# Reshaping a nanobody's interface with the toxin CcdB

The target was the toxin CcdB from Devosia.

Target sequence: MARYDVRSSADGYLYVEVQADILDQLNTRVVIPLMSLDVAPVPAGRLNPIIRVADVPLSLVTQYLAAVRASTLGPVVGSVAHEQDRISLALDMLLKGY

Starting nanobody, numbered sequentially along the chain: EVQLVESGGGLVQAGGSLRLSCAASGFTISDYNSYWYRQAPGKEREWVAAILISGLPVYADSVKGRFTISRDNSKNTVYLQMNSLKPEDTAVYYCNVNRLLSNGPVEEYWGQGTQVTVSS

Predicted starting complex, target first:
Amino acid sequence: MARYDVRSSADGYLYVEVQADILDQLNTRVVIPLMSLDVAPVPAGRLNPIIRVADVPLSLVTQYLAAVRASTLGPVVGSVAHEQDRISLALDMLLKGY
Amino acid sequence: EVQLVESGGGLVQAGGSLRLSCAASGFTISDYNSYWYRQAPGKEREWVAAILISGLPVYADSVKGRFTISRDNSKNTVYLQMNSLKPEDTAVYYCNVNRLLSNGPVEEYWGQGTQVTVSS
């Protein structure tokens, strides 16, 4: 498992792992869902960047950040490490407001 | 009775093609995420491809451009079209589906597997 991996989930959404790699031994993972634009909340600026997975634009719904058991996550289906700066800004907006 | 049954495996020369089928009975396959995994002797099971409930296909890097996953809801079947096969693709291929039930537990089914052997 690595930070910025995209995981499938039984709930039908994709999730970005945002937990630091040094914490890989925990049995939980902090994740943010990637949702299609037709079901996602209206994107709110830096909070909800649009990120492409398999050439499909998805909203990073940062305000739905959650901790899940690692065992409930499906396989790694991609990575969004190349978007790490935008994801970090979204987390800063959620947690710090700036 | 709920079943997933894989078929279409066999022996093929390198560069050849096979189409695997995963037929579902007892449930509607489009309600589930569908996955193909493979396991070669002495190796851990590895993910190959998925088609999510939404219909979004995703692929492992080792098979991108060569394999195509698809779902035919009228036949309640998921397919894996495997082109440009390499000896490294030799494995037992497993079909797997899952979904989150409304009361919280994950519902998951596995098929029995179908052997794919790619000769050099």
């Amino acid at each position: 498992m690595a930070r910025y991996d995209v995981r499938s989930s039984a709930d039908g959404y994709l999730y970005v792992e945002v937990q630091a790699d040094i914490l890989d031994q925990l049995n939980t993972r902090v994740v943010i869902p990637l949702m299609s634009l037709d079901v996602a909340p209206v994107p709110a600026g830096r909070l909800n960047p649009i990120i492409r997975v398999a050439d499909v634009p998805l909203s990073l719904v940062t305000q739905y950040l959650a901790a899940v058991r690692a065992s409930t996550l499906g396989p790694v289906v991609g990575s969004v490490a190349h978007e790490q700066d935008r994801i970090s800004l979204a987390l800063d907006m959620l947690l710090k407001g700036y | 009775e709920v079943q997933l049954v894989e078929s279409g495996g066999g022996l093929v020369q390198a560069g050849g093609s096979l189409r695997l089928s995963c037929a579902a009975s007892g449930f509607t396959i489009s309600d589930y995420n569908s996955y193909w995994y493979r396991q070669a002797p002495g190796k851990e099971r590895e993910w190959v491809a998925a088609i999510l409930i939404s219909g979004l296909p995703v692929y492992a890097d080792s098979v991108k451009g060569r394999f195509t996953i698809s779902r035919d809801n009228s036949k309640n079947t998921v397919y894996l079209q495997m082109n440009s096969l390499k000896p490294e693709d030799t494995a037992v291929y497993y079909c797997n589906v899952n979904r989150l039930l409304s009361n919280g537990p994950v519902e998951e089914y596995w098929g029995q597997g179908t052997q794919v052997t790619v000769s050099s």

Every structure and binding effect described here was computed, not measured.

## 1. V58L + N98D + N103G

V58L + N98D + N103G gave a better predicted binder than the starting nanobody and became the template for further swaps. In CDR2, Leu58 rested against target Val77, as valine had, and its extra carbon may have filled that hydrophobic patch better. In CDR3, Asp98 kept asparagine's contact with target Ala10, while position 103 made no lasting contact before or after. The gain could not be assigned to any one swap.

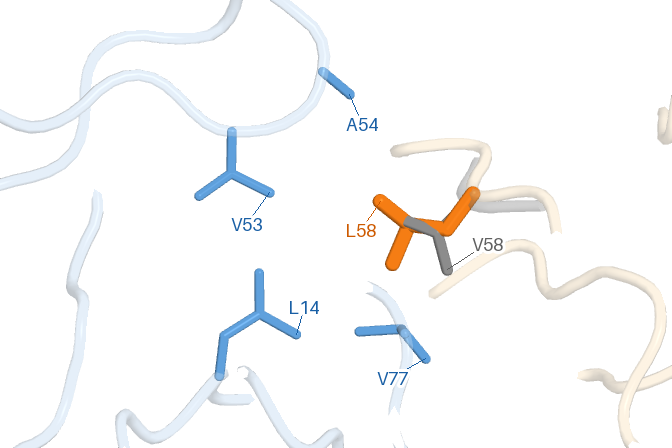
V58L beside target Leu14, Val53, Ala54 and Val77, with the old side chain in gray, the new one in orange and target residues in blue. The close-ups each come from a single predicted structure, whose polar contacts are dashed; the description keeps to bonds found in a majority of the models.

## 2. Y35R + V106G

With Y35R + V106G, predicted binding was far weaker. In the template, Tyr35 of CDR1 hydrogen-bonded to target Ser8 and lay against both Ser8 and Pro75, while Val106 of CDR3 touched target Ala10. The mutant could not be placed reliably on the toxin. Arginine offers no aromatic ring to a proline and glycine has no side chain to pack, so either swap could have hurt.

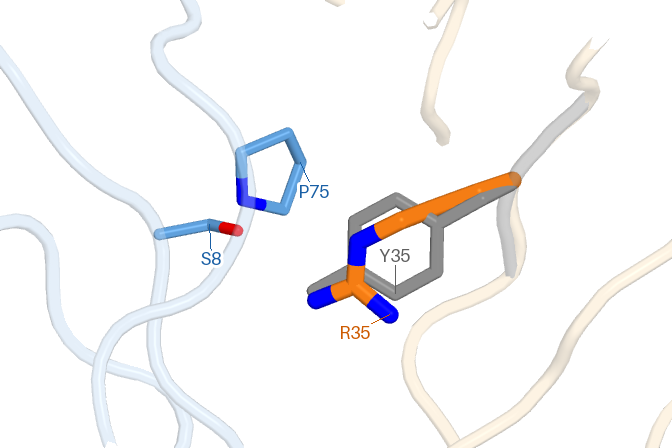
Y35R laid onto the template's pose, with target Ser8 and Pro75.

## 3. Y59W + L100V

The Y59W + L100V mutant ranked about level with the template and was not kept. CDR2 position 59 only grazed target Val77 with either ring. In CDR3, Val100 preserved leucine's backbone-to-backbone hydrogen bond with target Ala10 and its packing against Ala10 and Asp11. A main-chain bond needs no particular side chain, which may explain the tolerance.

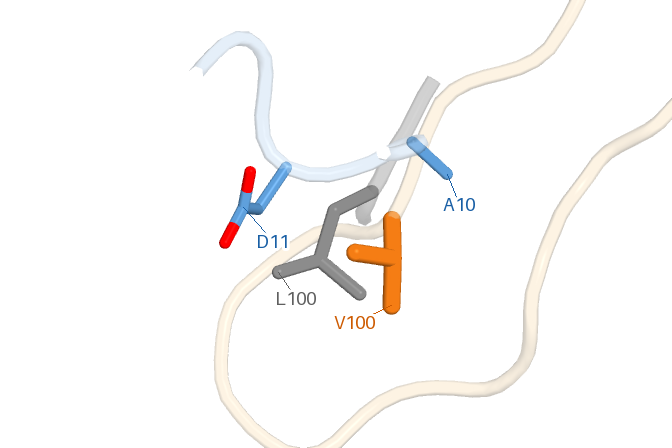
L100V next to target Ala10 and Asp11.

## 4. L52I + P105I

L52I + P105I was predicted to stabilize the complex, and this mutant became the new template. Ile52 in CDR2 met target Leu14, as leucine had, but binder Leu58 now reached Leu14 as well as Val77. Branching closer to the backbone at 52 may have let these side chains settle together. CDR3 position 105 had no persistent target contact in either form, though removing its proline could have helped indirectly.

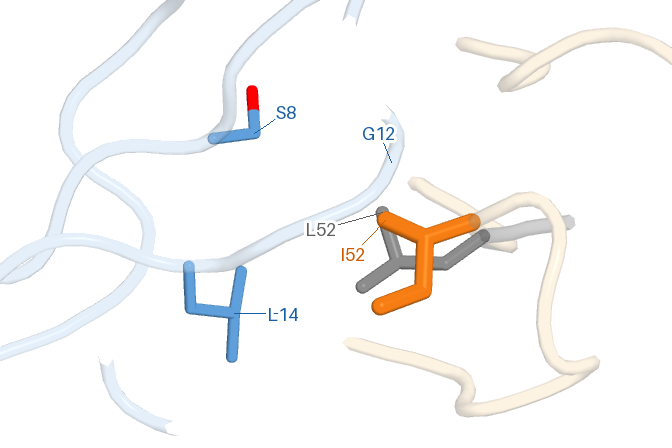
L52I with target Ser8, Gly12 and Leu14.

## 5. N33L + R99S

The pair N33L + R99S ranked far lower than the template. Asn33 in CDR1 had hydrogen-bonded to the backbone of target Ser9, whereas Arg99 in CDR3 had only brushed Ala10. No dependable binding mode emerged for the mutant. A leucine side chain cannot make that bond, so N33L was the likelier cause, although it was not tested alone.

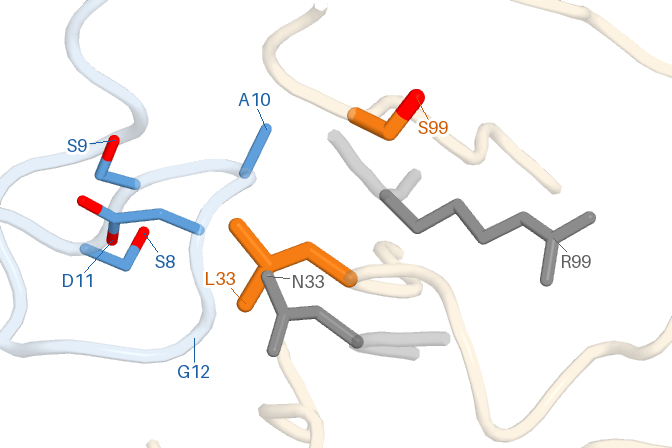
N33L and R99S along the target stretch from Ser8 to Gly12.

## 6. Y35L + L100T + V106L

Combining Y35L + L100T + V106L produced a much poorer predicted binder. Its position on the toxin was uncertain, leaving only the old contacts to reason from. Leucine at 35 lacked the hydroxyl that had bonded to target Ser8 and the ring that had covered Pro75. The other swaps altered CDR3 side chains lying against target Ala10 and may have added to the loss.

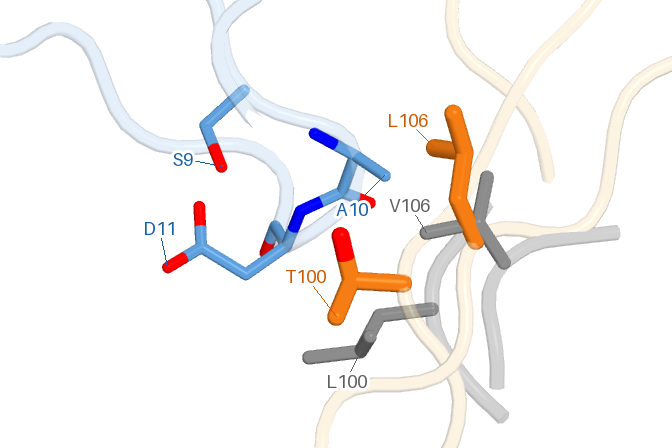
L100T and V106L superimposed on the template's pose, near target Ser9, Ala10 and Asp11.

## 7. L58Y + V106L

L58Y + V106L underperformed badly in silico. Binder Leu58 had bridged target Leu14 and Val77, and Val106 had sat against target Ala10, but the mutant found no well-defined orientation. Both swaps added bulk at existing contacts, and tyrosine also brought a hydroxyl to a nonpolar patch. Crowding at either site was a plausible explanation.

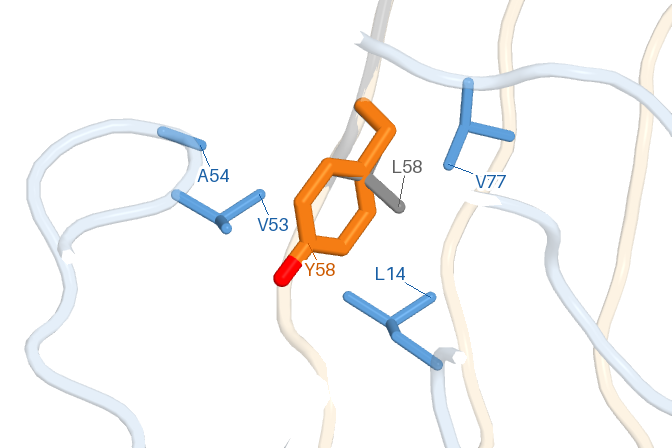
L58Y laid onto the template's pose, among target Leu14, Val53, Ala54 and Val77.

## 8. L56F + D98F

Predicted binding weakened sharply with L56F + D98F. In the template, Leu56 of CDR2 leaned on target Val56, and Asp98 on target Ala10. The model of the mutant complex was too uncertain to read. A rigid phenyl ring might have been too large in either place, and this mutant alone could not say which.

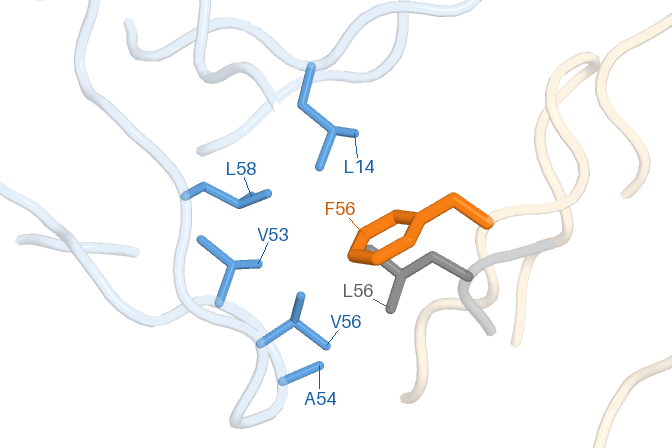
Binder swap L56F with the target's Leu14, Val53, Ala54, Val56 and Leu58.

## 9. L56F + D98E

L56F + D98E ranked lower than the template, though by less than the previous mutant. Phe56 kept the contact with target Val56 and spread onto Leu14 and Ala54, while Glu98 still touched target Ala10. These broader contacts did not explain the decline. However, mutants 8 and 9 differed only at 98, so in this background phenylalanine there was clearly less favorable than glutamate.

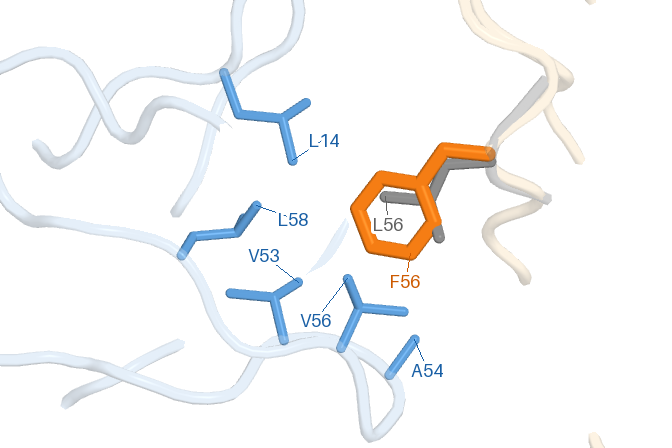
Binder swap L56F facing target Leu14, Ala54, Val56 and their neighbors.

## 10. L56F + D98F + R99I

The triple swap L56F + D98F + R99I was predicted to destabilize the complex severely. As with mutant 8, no trustworthy arrangement replaced the template's contacts with target Val56 and Ala10. Arg99 had been peripheral to the interface, and making it hydrophobic did not rescue the two phenylalanines.

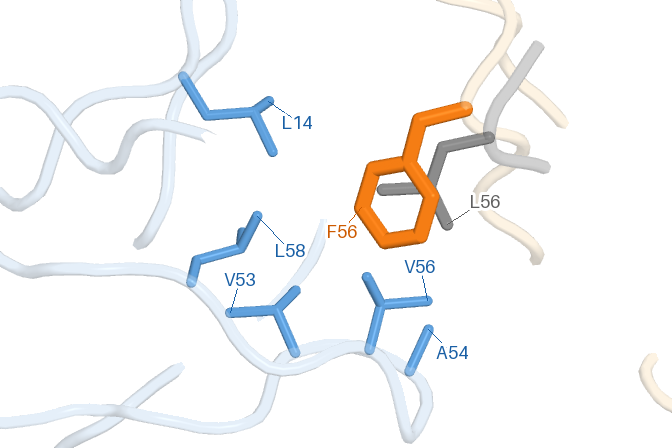
L56F on the binder, shown with target Leu14, Val53, Ala54, Val56 and Leu58.

## 11. Y59F + L100F

Y59F + L100F made a poorer predicted binder. Phe59 skimmed target Val77 just as tyrosine had, and Phe100 retained both the main-chain bond to target Ala10 and the packing against Ala10 and Asp11. The contacts therefore offered no clear reason for the drop.

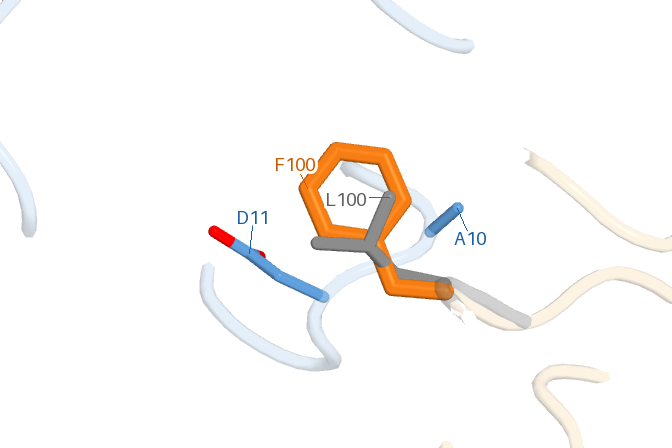
L100F beside target Ala10 and Asp11.

## 12. P57L + L100F

For P57L + L100F, predicted binding was weaker than the template's. CDR2 position 57 stayed at the fringe of target Ala54, and Phe100 kept leucine's contacts. The packing around target Leu14 rearranged, however: binder Ile52 and Leu58 lost it, Leu56 picked it up, and Ile52 met target Gly12 instead. Removing the proline may have reshaped CDR2, but L100F, shared with mutant 11, was also a suspect.

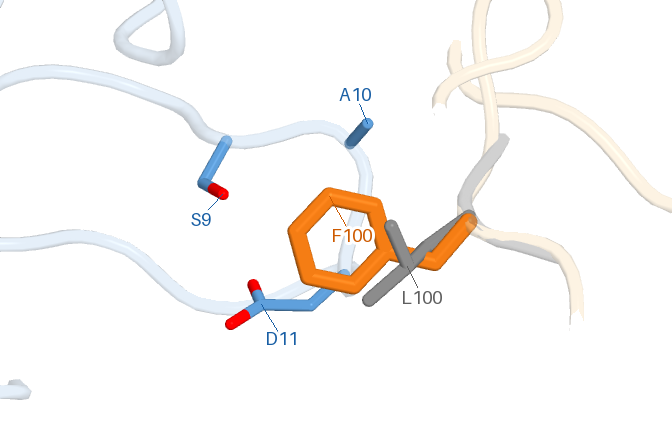
L100F with target Ser9, Ala10 and Asp11.

## 13. L56Y + Y59W

The L56Y + Y59W mutant fell far below the template in the ranking. Where binder Leu56 had contacted target Val56, Tyr56 also reached the target's Leu14 and Leu58 and hydrogen-bonded to the backbone of its Val53. Trp59 moved from the edge of target Val77 onto Ala54, and the nanobody shifted on the toxin. The larger rings may have won their new contacts at the expense of the overall fit.

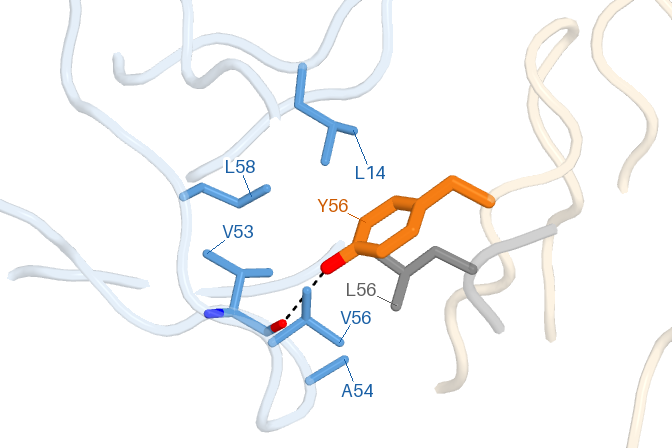
Binder swap L56Y among the target's Leu14, Val53, Ala54, Val56 and Leu58.

## 14. I52L + L58V

I52L + L58V, which restored two starting residues, gave far weaker predicted binding. Leu52 still touched target Leu14, but the shorter Val58 reached only Val77, breaking the bridge between them. Because the template's CDR3 swaps were all still present, this showed that Ile52 and Leu58 mattered as a pair, probably by enclosing target Leu14. Their individual shares remained unresolved.

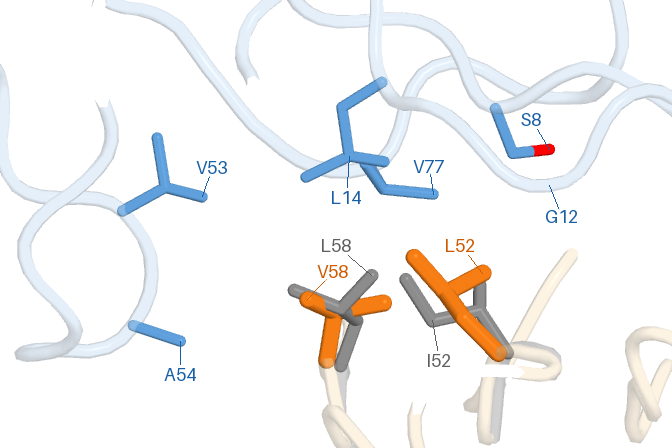
L58V and I52L with target Ser8, Gly12, Leu14, Val53, Ala54 and Val77.

## 15. Y35H + P57Y + L100D

In silico, Y35H + P57Y + L100D underperformed by a wide margin. His35 stayed against target Pro75 but lost tyrosine's hydrogen bond to Ser8. Asp100 kept the backbone bond to target Ala10 while placing a negative charge near that of Asp11. Tyr57, like proline, hardly engaged target Ala54.

Elsewhere, framework Trp47 lost target Val76, Ile52 traded target Leu14 for Gly12, Leu56 gained Leu14, and Asn33 gained a bond to the Ala10 backbone. The missing Ser8 bond and the charge repulsion were both plausible causes.

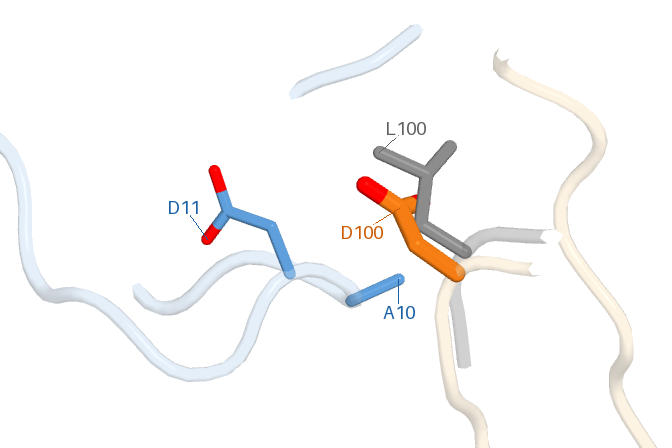
L100D next to target Ala10 and Asp11.

## 16. Y35W + Y59L

Y35W + Y59L was predicted to destabilize the complex greatly. No reliable binding geometry was found. Since Tyr59 had been marginal to the interface, suspicion fell on position 35. Tryptophan is aromatic, but it is bulkier than tyrosine and lacks its hydroxyl, so it probably could not reproduce the fit against target Ser8 and Pro75.

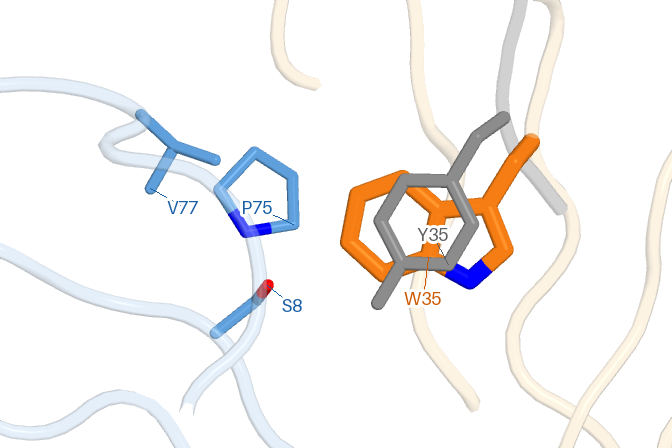
Y35W with target Ser8, Pro75 and Val77.

## 17. D98W + G104N

A much poorer predicted binder resulted from D98W + G104N. Asp98 had lain against target Ala10, Gly104 in CDR3 had had no stable partner on the toxin, and the mutant's placement was unresolved. The result echoed the Phe98 mutants, suggesting little room for a ring at 98, although losing glycine's flexibility could also have strained the loop.

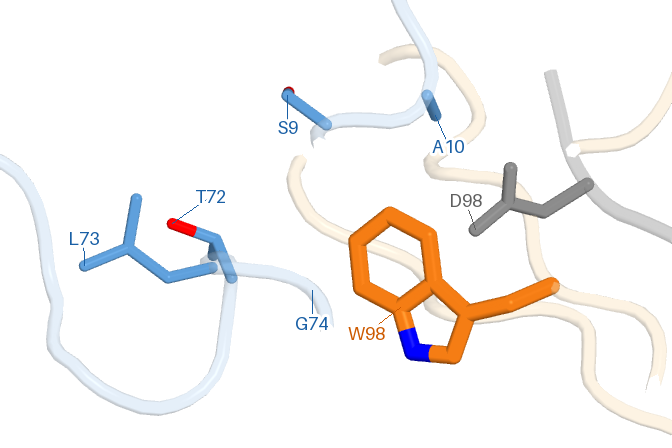
D98W near target Ser9, Ala10, Thr72, Leu73 and Gly74.

## 18. Y35N + I53Q

Y35N + I53Q ranked far beneath the template. In CDR2, Gln53 formed a hydrogen bond to the backbone of target Ala10, where isoleucine had only brushed Ala10 and Gly12. Meanwhile, the short Asn35 lost target Ser8 and scarcely reached Pro75, and binder Leu58 slipped off target Leu14. The new bond apparently could not offset those losses.

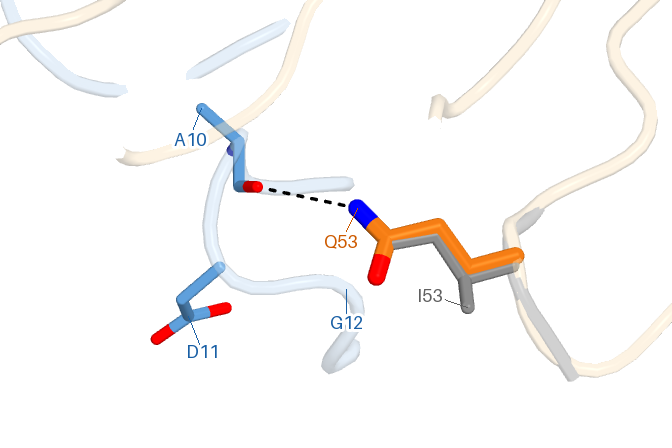
I53Q beside target Ala10, Asp11 and Gly12.

## 19. Y35I + L56I

Predicted binding was much weaker with Y35I + L56I. The complex could not be modelled with any certainty. Isoleucine at 35 could not replace tyrosine's bond to target Ser8, consistent with the other losses involving that position. Changing the branching at 56 may also have disturbed the contact with target Val56, but the two effects were not separable.

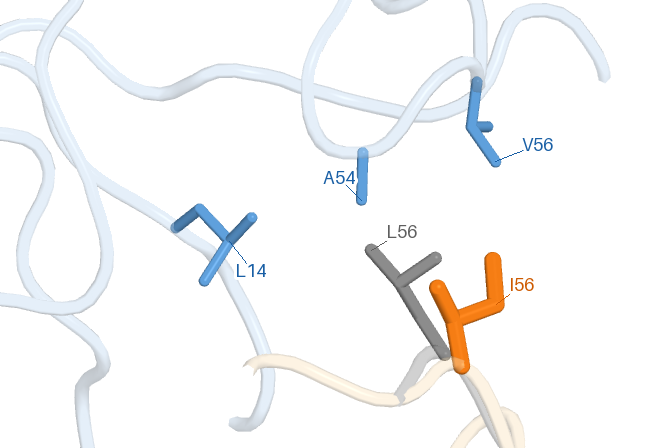
L56I overlaid on the template's pose, with target Leu14, Ala54 and Val56.

## What this target wants from a binder

The best design was mutant 4, carrying L52I + V58L + N98D + N103G + P105I. It ranked far higher than the starting nanobody, and its interface was predicted with confidence.

Final sequence: EVQLVESGGGLVQAGGSLRLSCAASGFTISDYNSYWYRQAPGKEREWVAAIIISGLPLYADSVKGRFTISRDNSKNTVYLQMNSLKPEDTAVYYCNVDRLLSGGIVEEYWGQGTQVTVSS

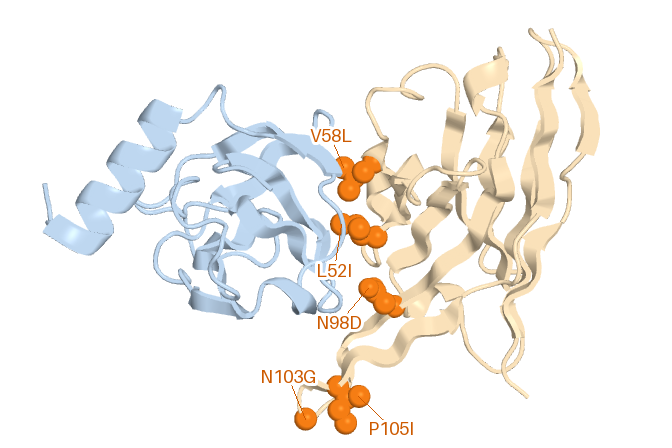
The whole final complex, with the target in pale blue, the binder in pale orange and side chains that differ from the start as orange spheres.

The predictions favored closely fitted aliphatic side chains over the toxin's hydrophobic strands: binder Ile52 on target Leu14, binder Leu58 spanning Leu14 and Val77, and binder Leu56 on Val56. Framework Trp47, which was never varied, covered target Pro75, Val76 and Val77.

They also favored keeping the polar anchors of CDR1. Tyr35 supplied a ring for target Pro75 and a hydroxyl for Ser8, and Asn33 bonded to the backbone of target Ser9. Every mutant that replaced either ranked far lower, though always in the company of other swaps.

At the target's Ala10–Asp11 loop, the preferred CDR3 had a compact Asp98, Val106, and leucine at 100, whose backbone bonded to Ala10. Valine also appeared acceptable at 100.

The predictions argued against aromatic rings at binder positions 56, 58, 98 and 100, and against a negative charge beside target Asp11, although most of that evidence came from combined swaps. Extra contacts were no guarantee of stronger predicted binding, and the highest-ranked design extended the packing around target Leu14 while leaving the existing hydrogen bonds intact.